# Fitting a minibinder to a bacterial thioesterase-like protein

A lone tyrosine, offering both an aromatic ring and a hydroxyl, sits among the aliphatic and charged side chains of a site built mostly from β-strands. The site belongs to our target, a bacterial fluoroacetyl-CoA-specific thioesterase-like domain-containing protein.

Target sequence: MIPGLIGESEMVVKEEDLVSHLGEFDIGVLTTPRLVQLFEEAALQAIRAYIPSGQLTLGVLVKIKHLSPTPLGMKVTAHALLKEIDKNRLFFVVDAYDEVEKVAEGEHERILVPKERFLQKVEKKRTR

Starting 72-residue minibinder: QSPMEQAREVFSNFLEWVKKRKKIRGGKGQYKKDKRRWFEIIMKNQAKNLSPEERKKIEKEFERQFEEVMSQ

Predicted complex (target, then binder):
Amino acid sequence: MIPGLIGESEMVVKEEDLVSHLGEFDIGVLTTPRLVQLFEEAALQAIRAYIPSGQLTLGVLVKIKHLSPTPLGMKVTAHALLKEIDKNRLFFVVDAYDEVEKVAEGEHERILVPKERFLQKVEKKRTR
Amino acid sequence: QSPMEQAREVFSNFLEWVKKRKKIRGGKGQYKKDKRRWFEIIMKNQAKNLSPEERKKIEKEFERQFEEVMSQ
Repeated sequence: MIPGLIGESEMVVKEEDLVSHLGEFDIGVLTTPRLVQLFEEAALQAIRAYIPSGQLTLGVLVKIKHLSPTPLGMKVTAHALLKEIDKNRLFFVVDAYDEVEKVAEGEHERILVPKERFLQKVEKKRTR
Repeated sequence: QSPMEQAREVFSNFLEWVKKRKKIRGGKGQYKKDKRRWFEIIMKNQAKNLSPEERKKIEKEFERQFEEVMSQ
């Protein structure tokens, strides 16, 4: 795994992805949380083939500006670039475009952790 | 694999990726600006492992190729 890896993810905006307003009218545009999920998908796609055996990756930070609305039925494509690796920390730059223009940009951070240690930590919480 | 060989591989993969997708993305001008920013990030990261002379060669070589890709 080296800096310079690139990933992408696409979606078509569906009704479940729309901004919800107090029961009156849906604006009919993509929510920021769904776009955050798309960025995580793009980052995962960039690195999935390079994750060491016995490790997994976890999202730590997503910091984005949602710059433009995207209506129902329109395609959105997110891109992620692994710009830097510091020990087990992975730093990405991200952007996204719909069929018309750029709609978001930002940064994303992930970590690599030992799978068994992480699962043990989760199990301890289940058996609290 | 030498630092120069790695840098060439990374840039070639980036440029091929950009070339295949530039017609599908929104307005050409904005896309070019954003991918130039990514080109510069990659250059900065690859340059860490290169001598000053190697850096100049790589920058000149891939700057020309980036502009060629984006002009198509």

All structures and binding effects here are computed, not measured. The binder meets the target through helices 1 and 2. Each round alters the working design, the best so far, and only improvements carry forward.

## Round 1: Phe14→Trp

Problem: What does Phe14→Trp do in binder helix 1?

Solution: Predicted binding is reduced. Either ring rests on target Ile6, so the contacts leave the loss unexplained.

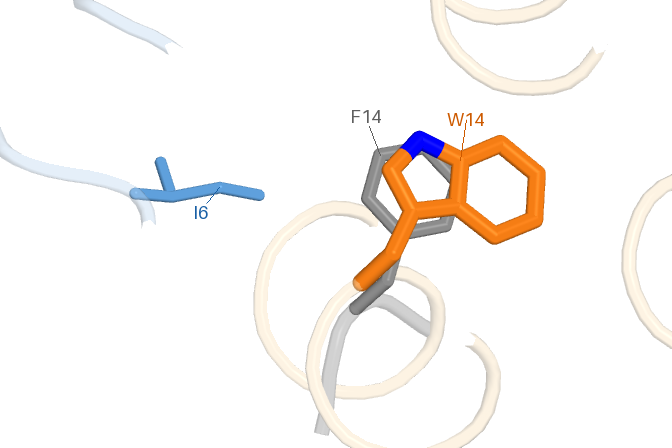
Phe14→Trp beside target Ile6, with the old side chain gray, the new one orange and target residues blue. Dashes in these pictures mark polar contacts in a single prediction; the discussion ignores those that don't recur across predictions.

## Round 2: Asn45→Gln

Problem: How does Asn45→Gln fare in helix 2?

Solution: Predicted affinity increases, and Gln45 is kept. A hydrogen bond to the backbone of target Lys83 gives way to packing against target Pro3, perhaps through longer reach. Binder Ile24 also meets target Tyr97.

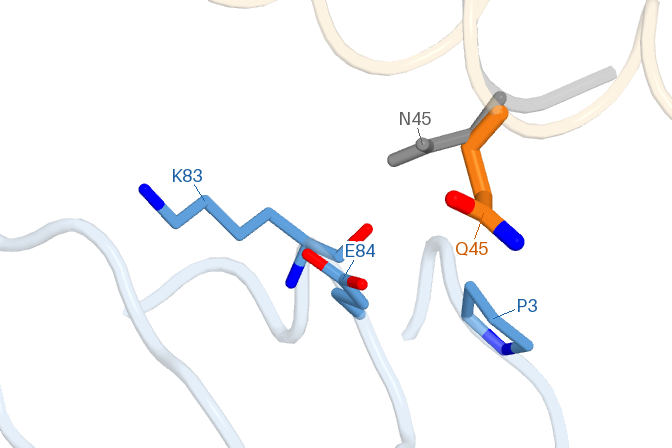
Asn45→Gln with target Pro3, Lys83 and Glu84.

## Round 3: Gln6→Arg

Problem: What follows from Gln6→Arg in helix 1?

Solution: Computed binding goes down. Both side chains lie against target Ile2, a nonpolar partner that may offer the new charge little.

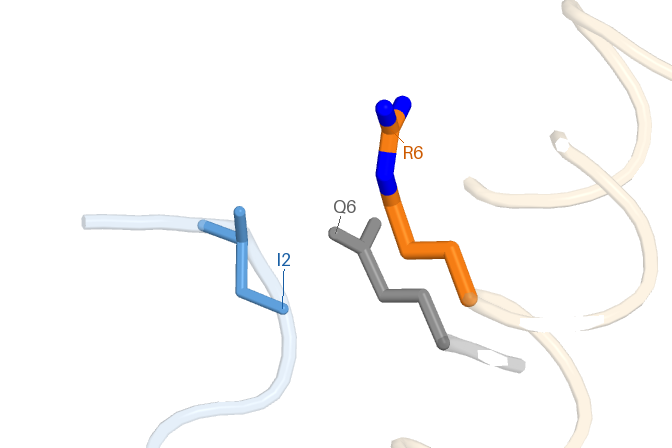
Gln6→Arg beside target Ile2.

## Round 4: Gln46→His

Problem: What comes of Gln46→His in helix 2?

Solution: It is predicted to be helpful and joins the working design. Glutamine only grazes target Pro3, whereas histidine hydrogen-bonds to its backbone, plausibly securing that loop. Binder Val10 gains contact with target Ile2, though binder Arg37 nears the similarly charged target Lys102.

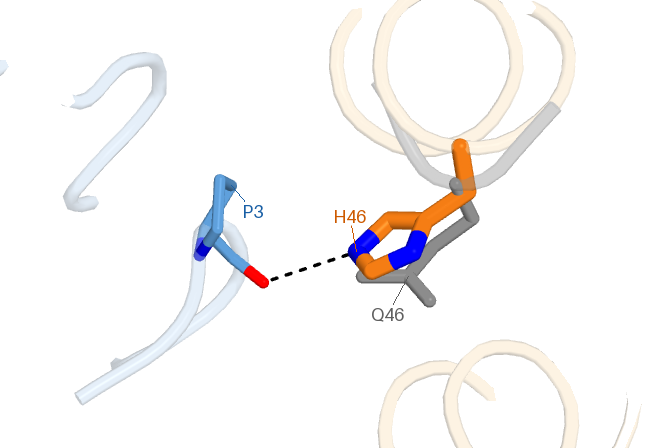
Gln46→His beside target Pro3.

## Round 5: Gln6→Ile

Problem: How does the nonpolar substitution Gln6→Ile fare?

Solution: Predicted affinity decreases sharply. Glutamine leans on target Ile2, but the variant cannot be placed reliably, so the cause stays unclear.

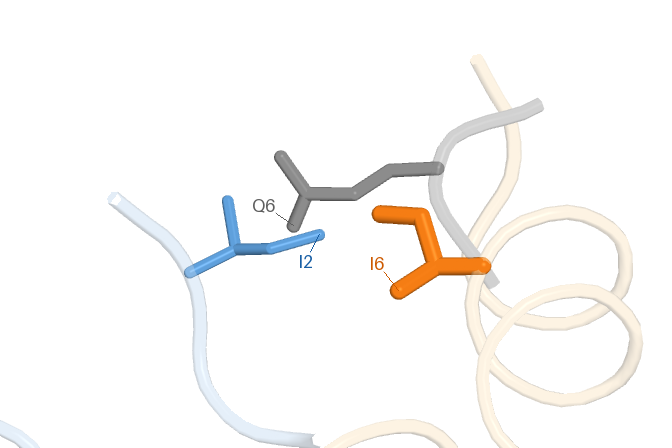
Gln6→Ile beside target Ile2.

## Round 6: Arg25→Asp and Gly27→Tyr

Problem: What do Arg25→Asp and Gly27→Tyr do in the loop after helix 1?

Solution: Predicted binding is greatly reduced. Neither residue at position 25 holds a target contact. Gly27 brushes target Val100, while Tyr27 packs against target Tyr97. Losing glycine's flexibility may outweigh that packing, but the charge reversal could also contribute.

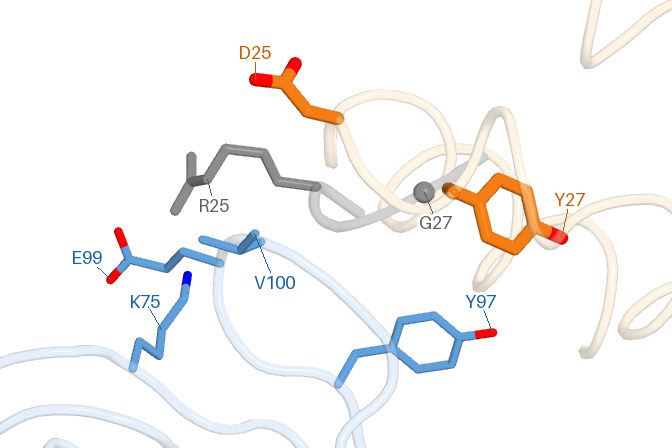
Gly27→Tyr and Arg25→Asp with target Lys75, Tyr97, Glu99 and Val100.

## Round 7: Tyr31→Ala

Problem: What is the effect of Tyr31→Ala in helix 2?

Solution: It is predicted to be very harmful. The binder's ring lies against target Tyr97, and without it no dependable binding arrangement emerges, suggesting that it helps seat the helix.

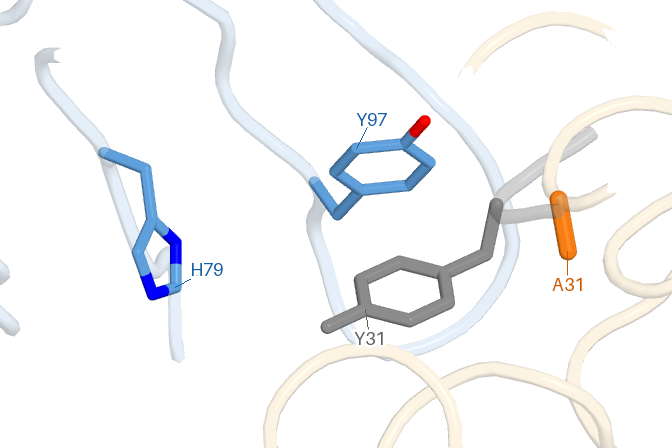
Tyr31→Ala with target His79 and Tyr97.

## Round 8: Gly26→Ala and Phe66→Leu

Problem: What happens with Gly26→Ala in the loop and Phe66→Leu in helix 3?

Solution: Computed binding goes up, and both are kept. Position 26 still skims target Val100, position 66 still has no lasting target contact, and binder Ile41 loses its packing with target Leu81. These contacts do not explain the gain, and neither substitution can take sole credit.

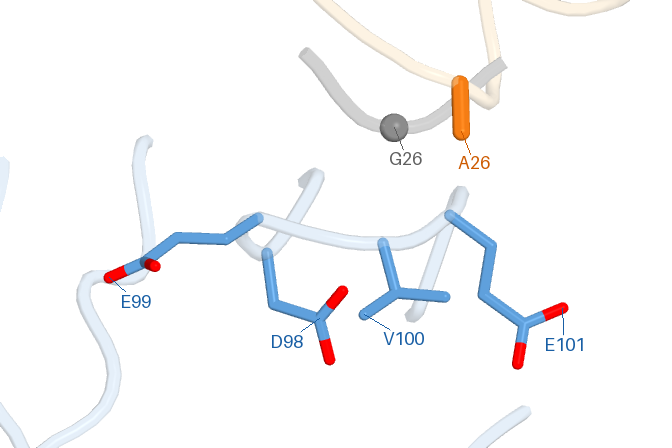
Gly26→Ala with target Asp98, Glu99, Val100 and Glu101.

## Round 9: Gly27→Ala

Problem: How does the neighboring substitution Gly27→Ala fare?

Solution: Predicted affinity decreases steeply. Glycine lightly touches target Tyr97, Val100 and Glu101; alanine maintains none of this, and the binder sits differently. The loop may need a backbone shape that glycine adopts most easily, which would also fit round 6.

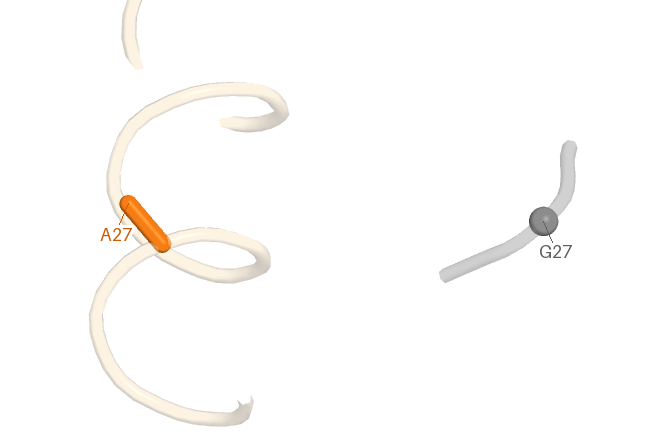
Gly27→Ala, with the old binder laid onto the new pose and no target residue near enough to draw.

## Round 10: Val10→Ile

Problem: What does Val10→Ile do in helix 1?

Solution: Predicted binding is reduced. Both residues contact target Ile2 and Gly4, and binder Ile42 now reaches that glycine too, so the contacts give no clear reason.

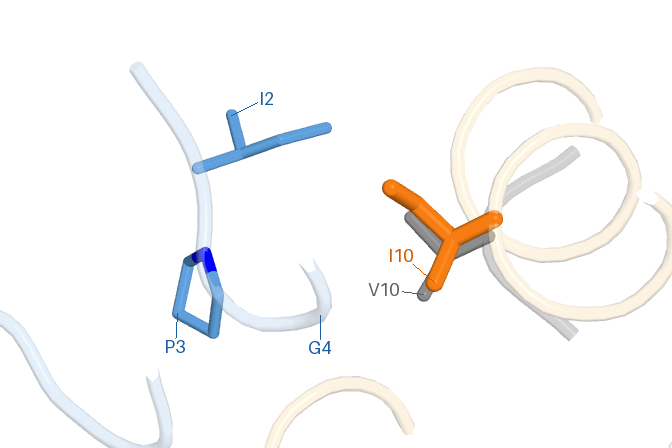
Val10→Ile with target Ile2, Pro3 and Gly4.

## Round 11: Arg21→His

Problem: What follows from Arg21→His in helix 1?

Solution: Computed binding goes down sharply. Arginine packs against target Glu8 and forms a salt bridge with it; the shorter, mostly neutral histidine makes only a hydrogen bond. Losing the charge pair probably matters. Binder Trp17 also loses its hydrogen bond to that glutamate, and binder Val10 leaves target Gly4.

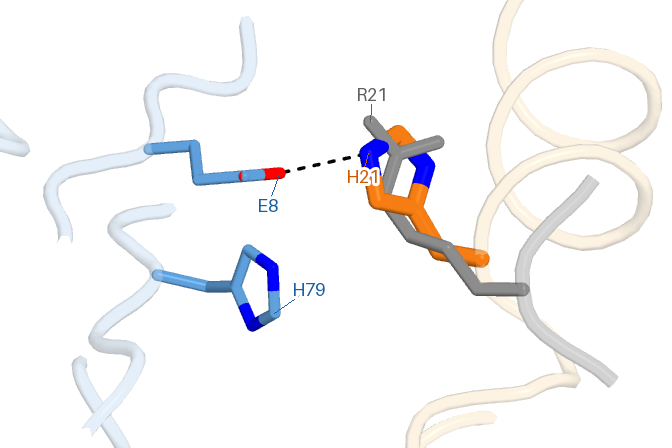
Arg21→His with target Glu8 and His79.

## Round 12: Asp34→Glu and His46→Val

Problem: How do Asp34→Glu and His46→Val fare in helix 2?

Solution: The pair is predicted to be very harmful. Glu34 keeps the salt bridge to target Lys102 and stays near the acidic target Asp95 and Glu105, but lacks aspartate's hydrogen bond to target Tyr97. Val46 gives up the bond to target Pro3. Binder Trp17 and Lys35 also lose their polar links to target Glu8 and Asp95, respectively. Either substitution could be responsible.

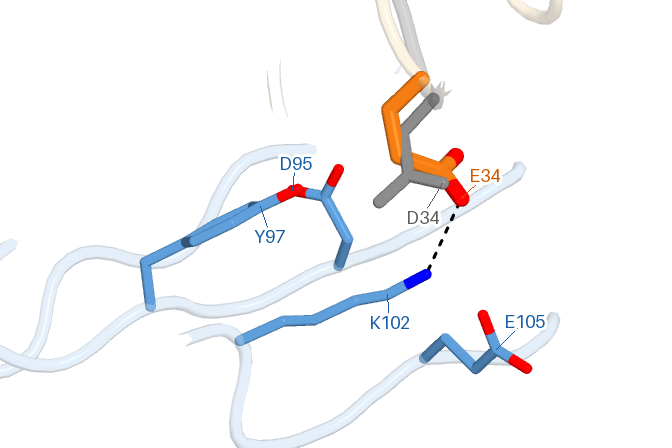
Asp34→Glu with target Asp95, Tyr97, Lys102 and Glu105.

## Round 13: Asn13→Ser and Tyr31→Ala

Problem: What if Asn13→Ser in helix 1 accompanies Tyr31→Ala?

Solution: Predicted affinity decreases. Position 13 has no stable target partner either way. Ala31 still touches target Tyr97 and adds a backbone hydrogen bond to it. Binder Trp38, Ile41 and Ile42 gain packing, but binder Lys35 loses its salt bridge to target Asp95.

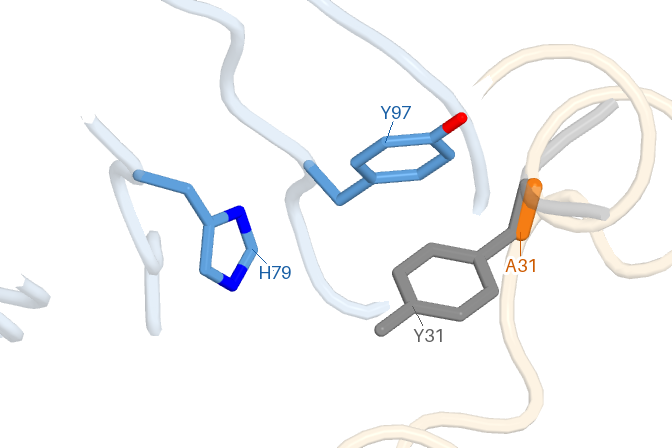
Tyr31→Ala with target His79 and Tyr97.

## Round 14: Val10→Ile and Arg21→His

Problem: What do Val10→Ile and Arg21→His do together?

Solution: Predicted binding is greatly reduced. Ile10 retains target Ile2 but not Gly4. At target Glu8, His21 again replaces the salt bridge with a hydrogen bond, and binder Trp17's bond disappears, echoing round 11.

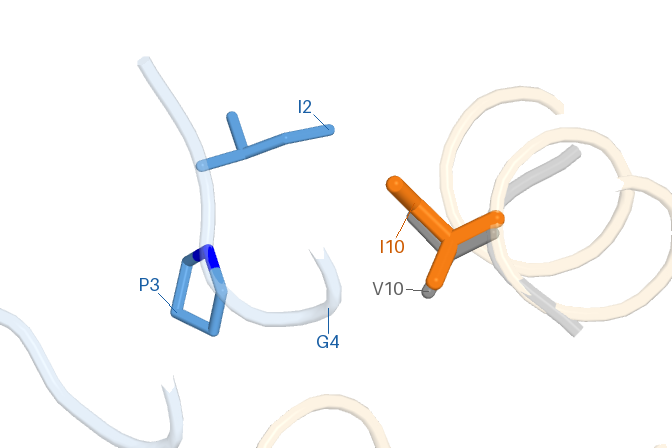
Val10→Ile with target Ile2, Pro3 and Gly4.

## Round 15: Tyr31→Ala

Problem: How does Tyr31→Ala fare alone, now that the working design carries Ala26 and Leu66?

Solution: Computed binding goes down, though less than in round 7. Alanine keeps contact with target Tyr97 and adds a backbone hydrogen bond, while binder Lys35 again loses its bridge to target Asp95. New contacts from binder Arg21, Gln30 and Trp38 apparently cannot make up for the ring.

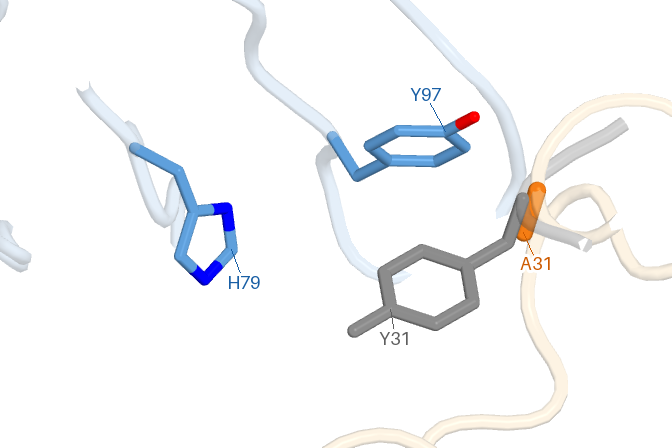
Tyr31→Ala beside target His79 and Tyr97.

## Round 16: Trp17→Phe

Problem: What comes of Trp17→Phe in helix 1?

Solution: It is predicted to be harmful. Phenylalanine preserves the packing with target Ile6 and His79 but lacks the indole NH that bonds to target Glu8. That loss likely outweighs new packing by binder Ala26 and Ile41.

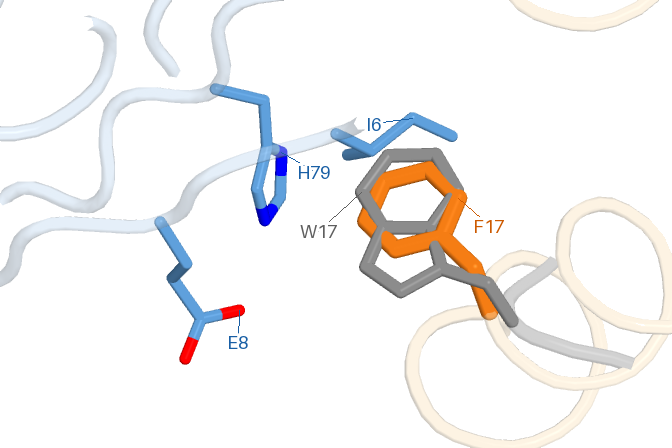
Trp17→Phe with target Ile6, Glu8 and His79.

## Round 17: Gln1→Ser and Met43→Phe

Problem: What about Gln1→Ser at the N-terminus with Met43→Phe in helix 2?

Solution: Predicted binding is essentially unchanged, and neither is kept. Neither position engages the target consistently before or after, although binder Val10 slips off target Gly4.

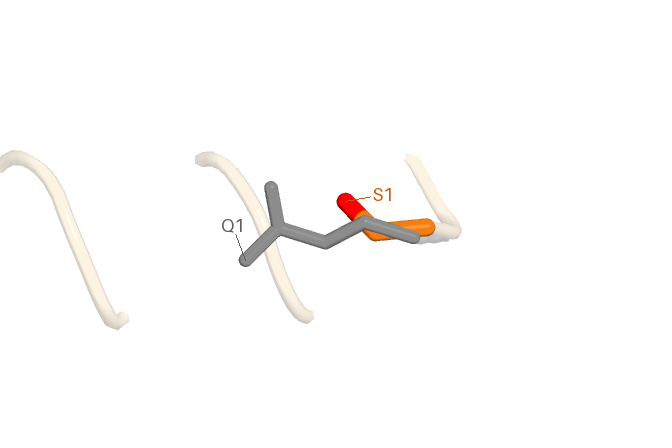
Gln1→Ser, with no target residue near enough to draw.

## Round 18: Ser71→Ala

Problem: What does Ser71→Ala do in helix 3?

Solution: It is predicted to be harmless, but brings no clear gain and is dropped. Neither side chain settles against the target.

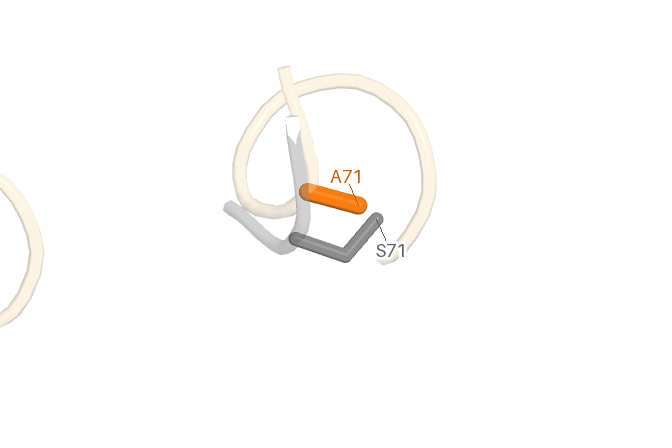
Ser71→Ala, with no target residue close enough to show.

## Round 19: Phe14→Glu

Problem: How does Phe14→Glu fare in helix 1?

Solution: Predicted affinity decreases sharply. Phenylalanine rests on target Ile6, whereas glutamate hardly reaches it, and a carboxylate probably suits that nonpolar spot poorly. Among other shifts, binder Trp17 loses its bond to target Glu8 and binder Gln45 leaves target Glu84.

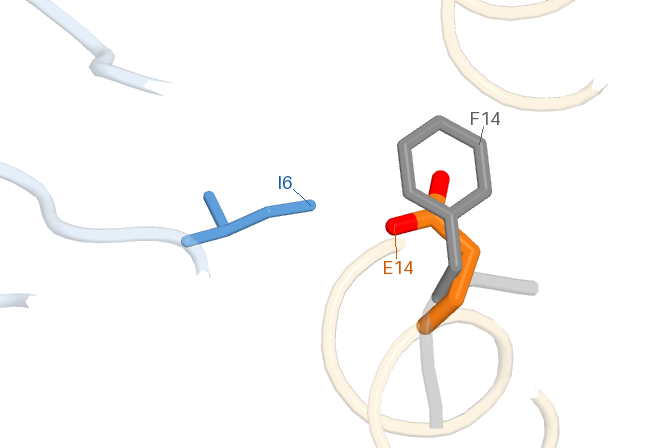
Phe14→Glu beside target Ile6.

## The resulting design and what the target wants

The best design carries Asn45→Gln, Gln46→His, Gly26→Ala and Phe66→Leu, and its predicted binding is greatly improved over the start, with a confidently modelled interface.

Final sequence: QSPMEQAREVFSNFLEWVKKRKKIRAGKGQYKKDKRRWFEIIMKQHAKNLSPEERKKIEKEFERQLEEVMSQ

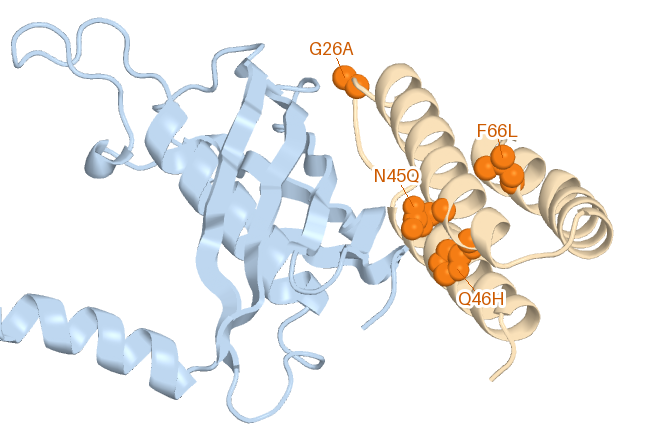
The final complex, with the target pale blue, the binder pale orange and side chains that differ from the start as orange spheres.

On binder helix 1, the predictions favor glutamine at 6 and valine at 10 against target Ile2, and phenylalanine at 14 over target Ile6. Target Glu8 is best served by a hydrogen-bonding tryptophan at 17 and a long, positive arginine at 21.

On helix 2, they favor tyrosine at 31 against target Tyr97, with glutamine at 45 and histidine at 46 engaging target Pro3. Binder Asp34 and Lys35 pair with target Lys102 and Asp95, respectively, though neither is varied alone. Binder Trp38, Ile41 and Ile42, never substituted, cover the patch around target Leu81 and Val93 with nonpolar bulk.

The predictions argue against replacing binder Gly27, putting charge at 6 or 14, or removing Tyr31's ring. Extra nonpolar surface at 6, 10 or 14 also lowers computed binding, so a close fit appears to matter more than added hydrophobicity.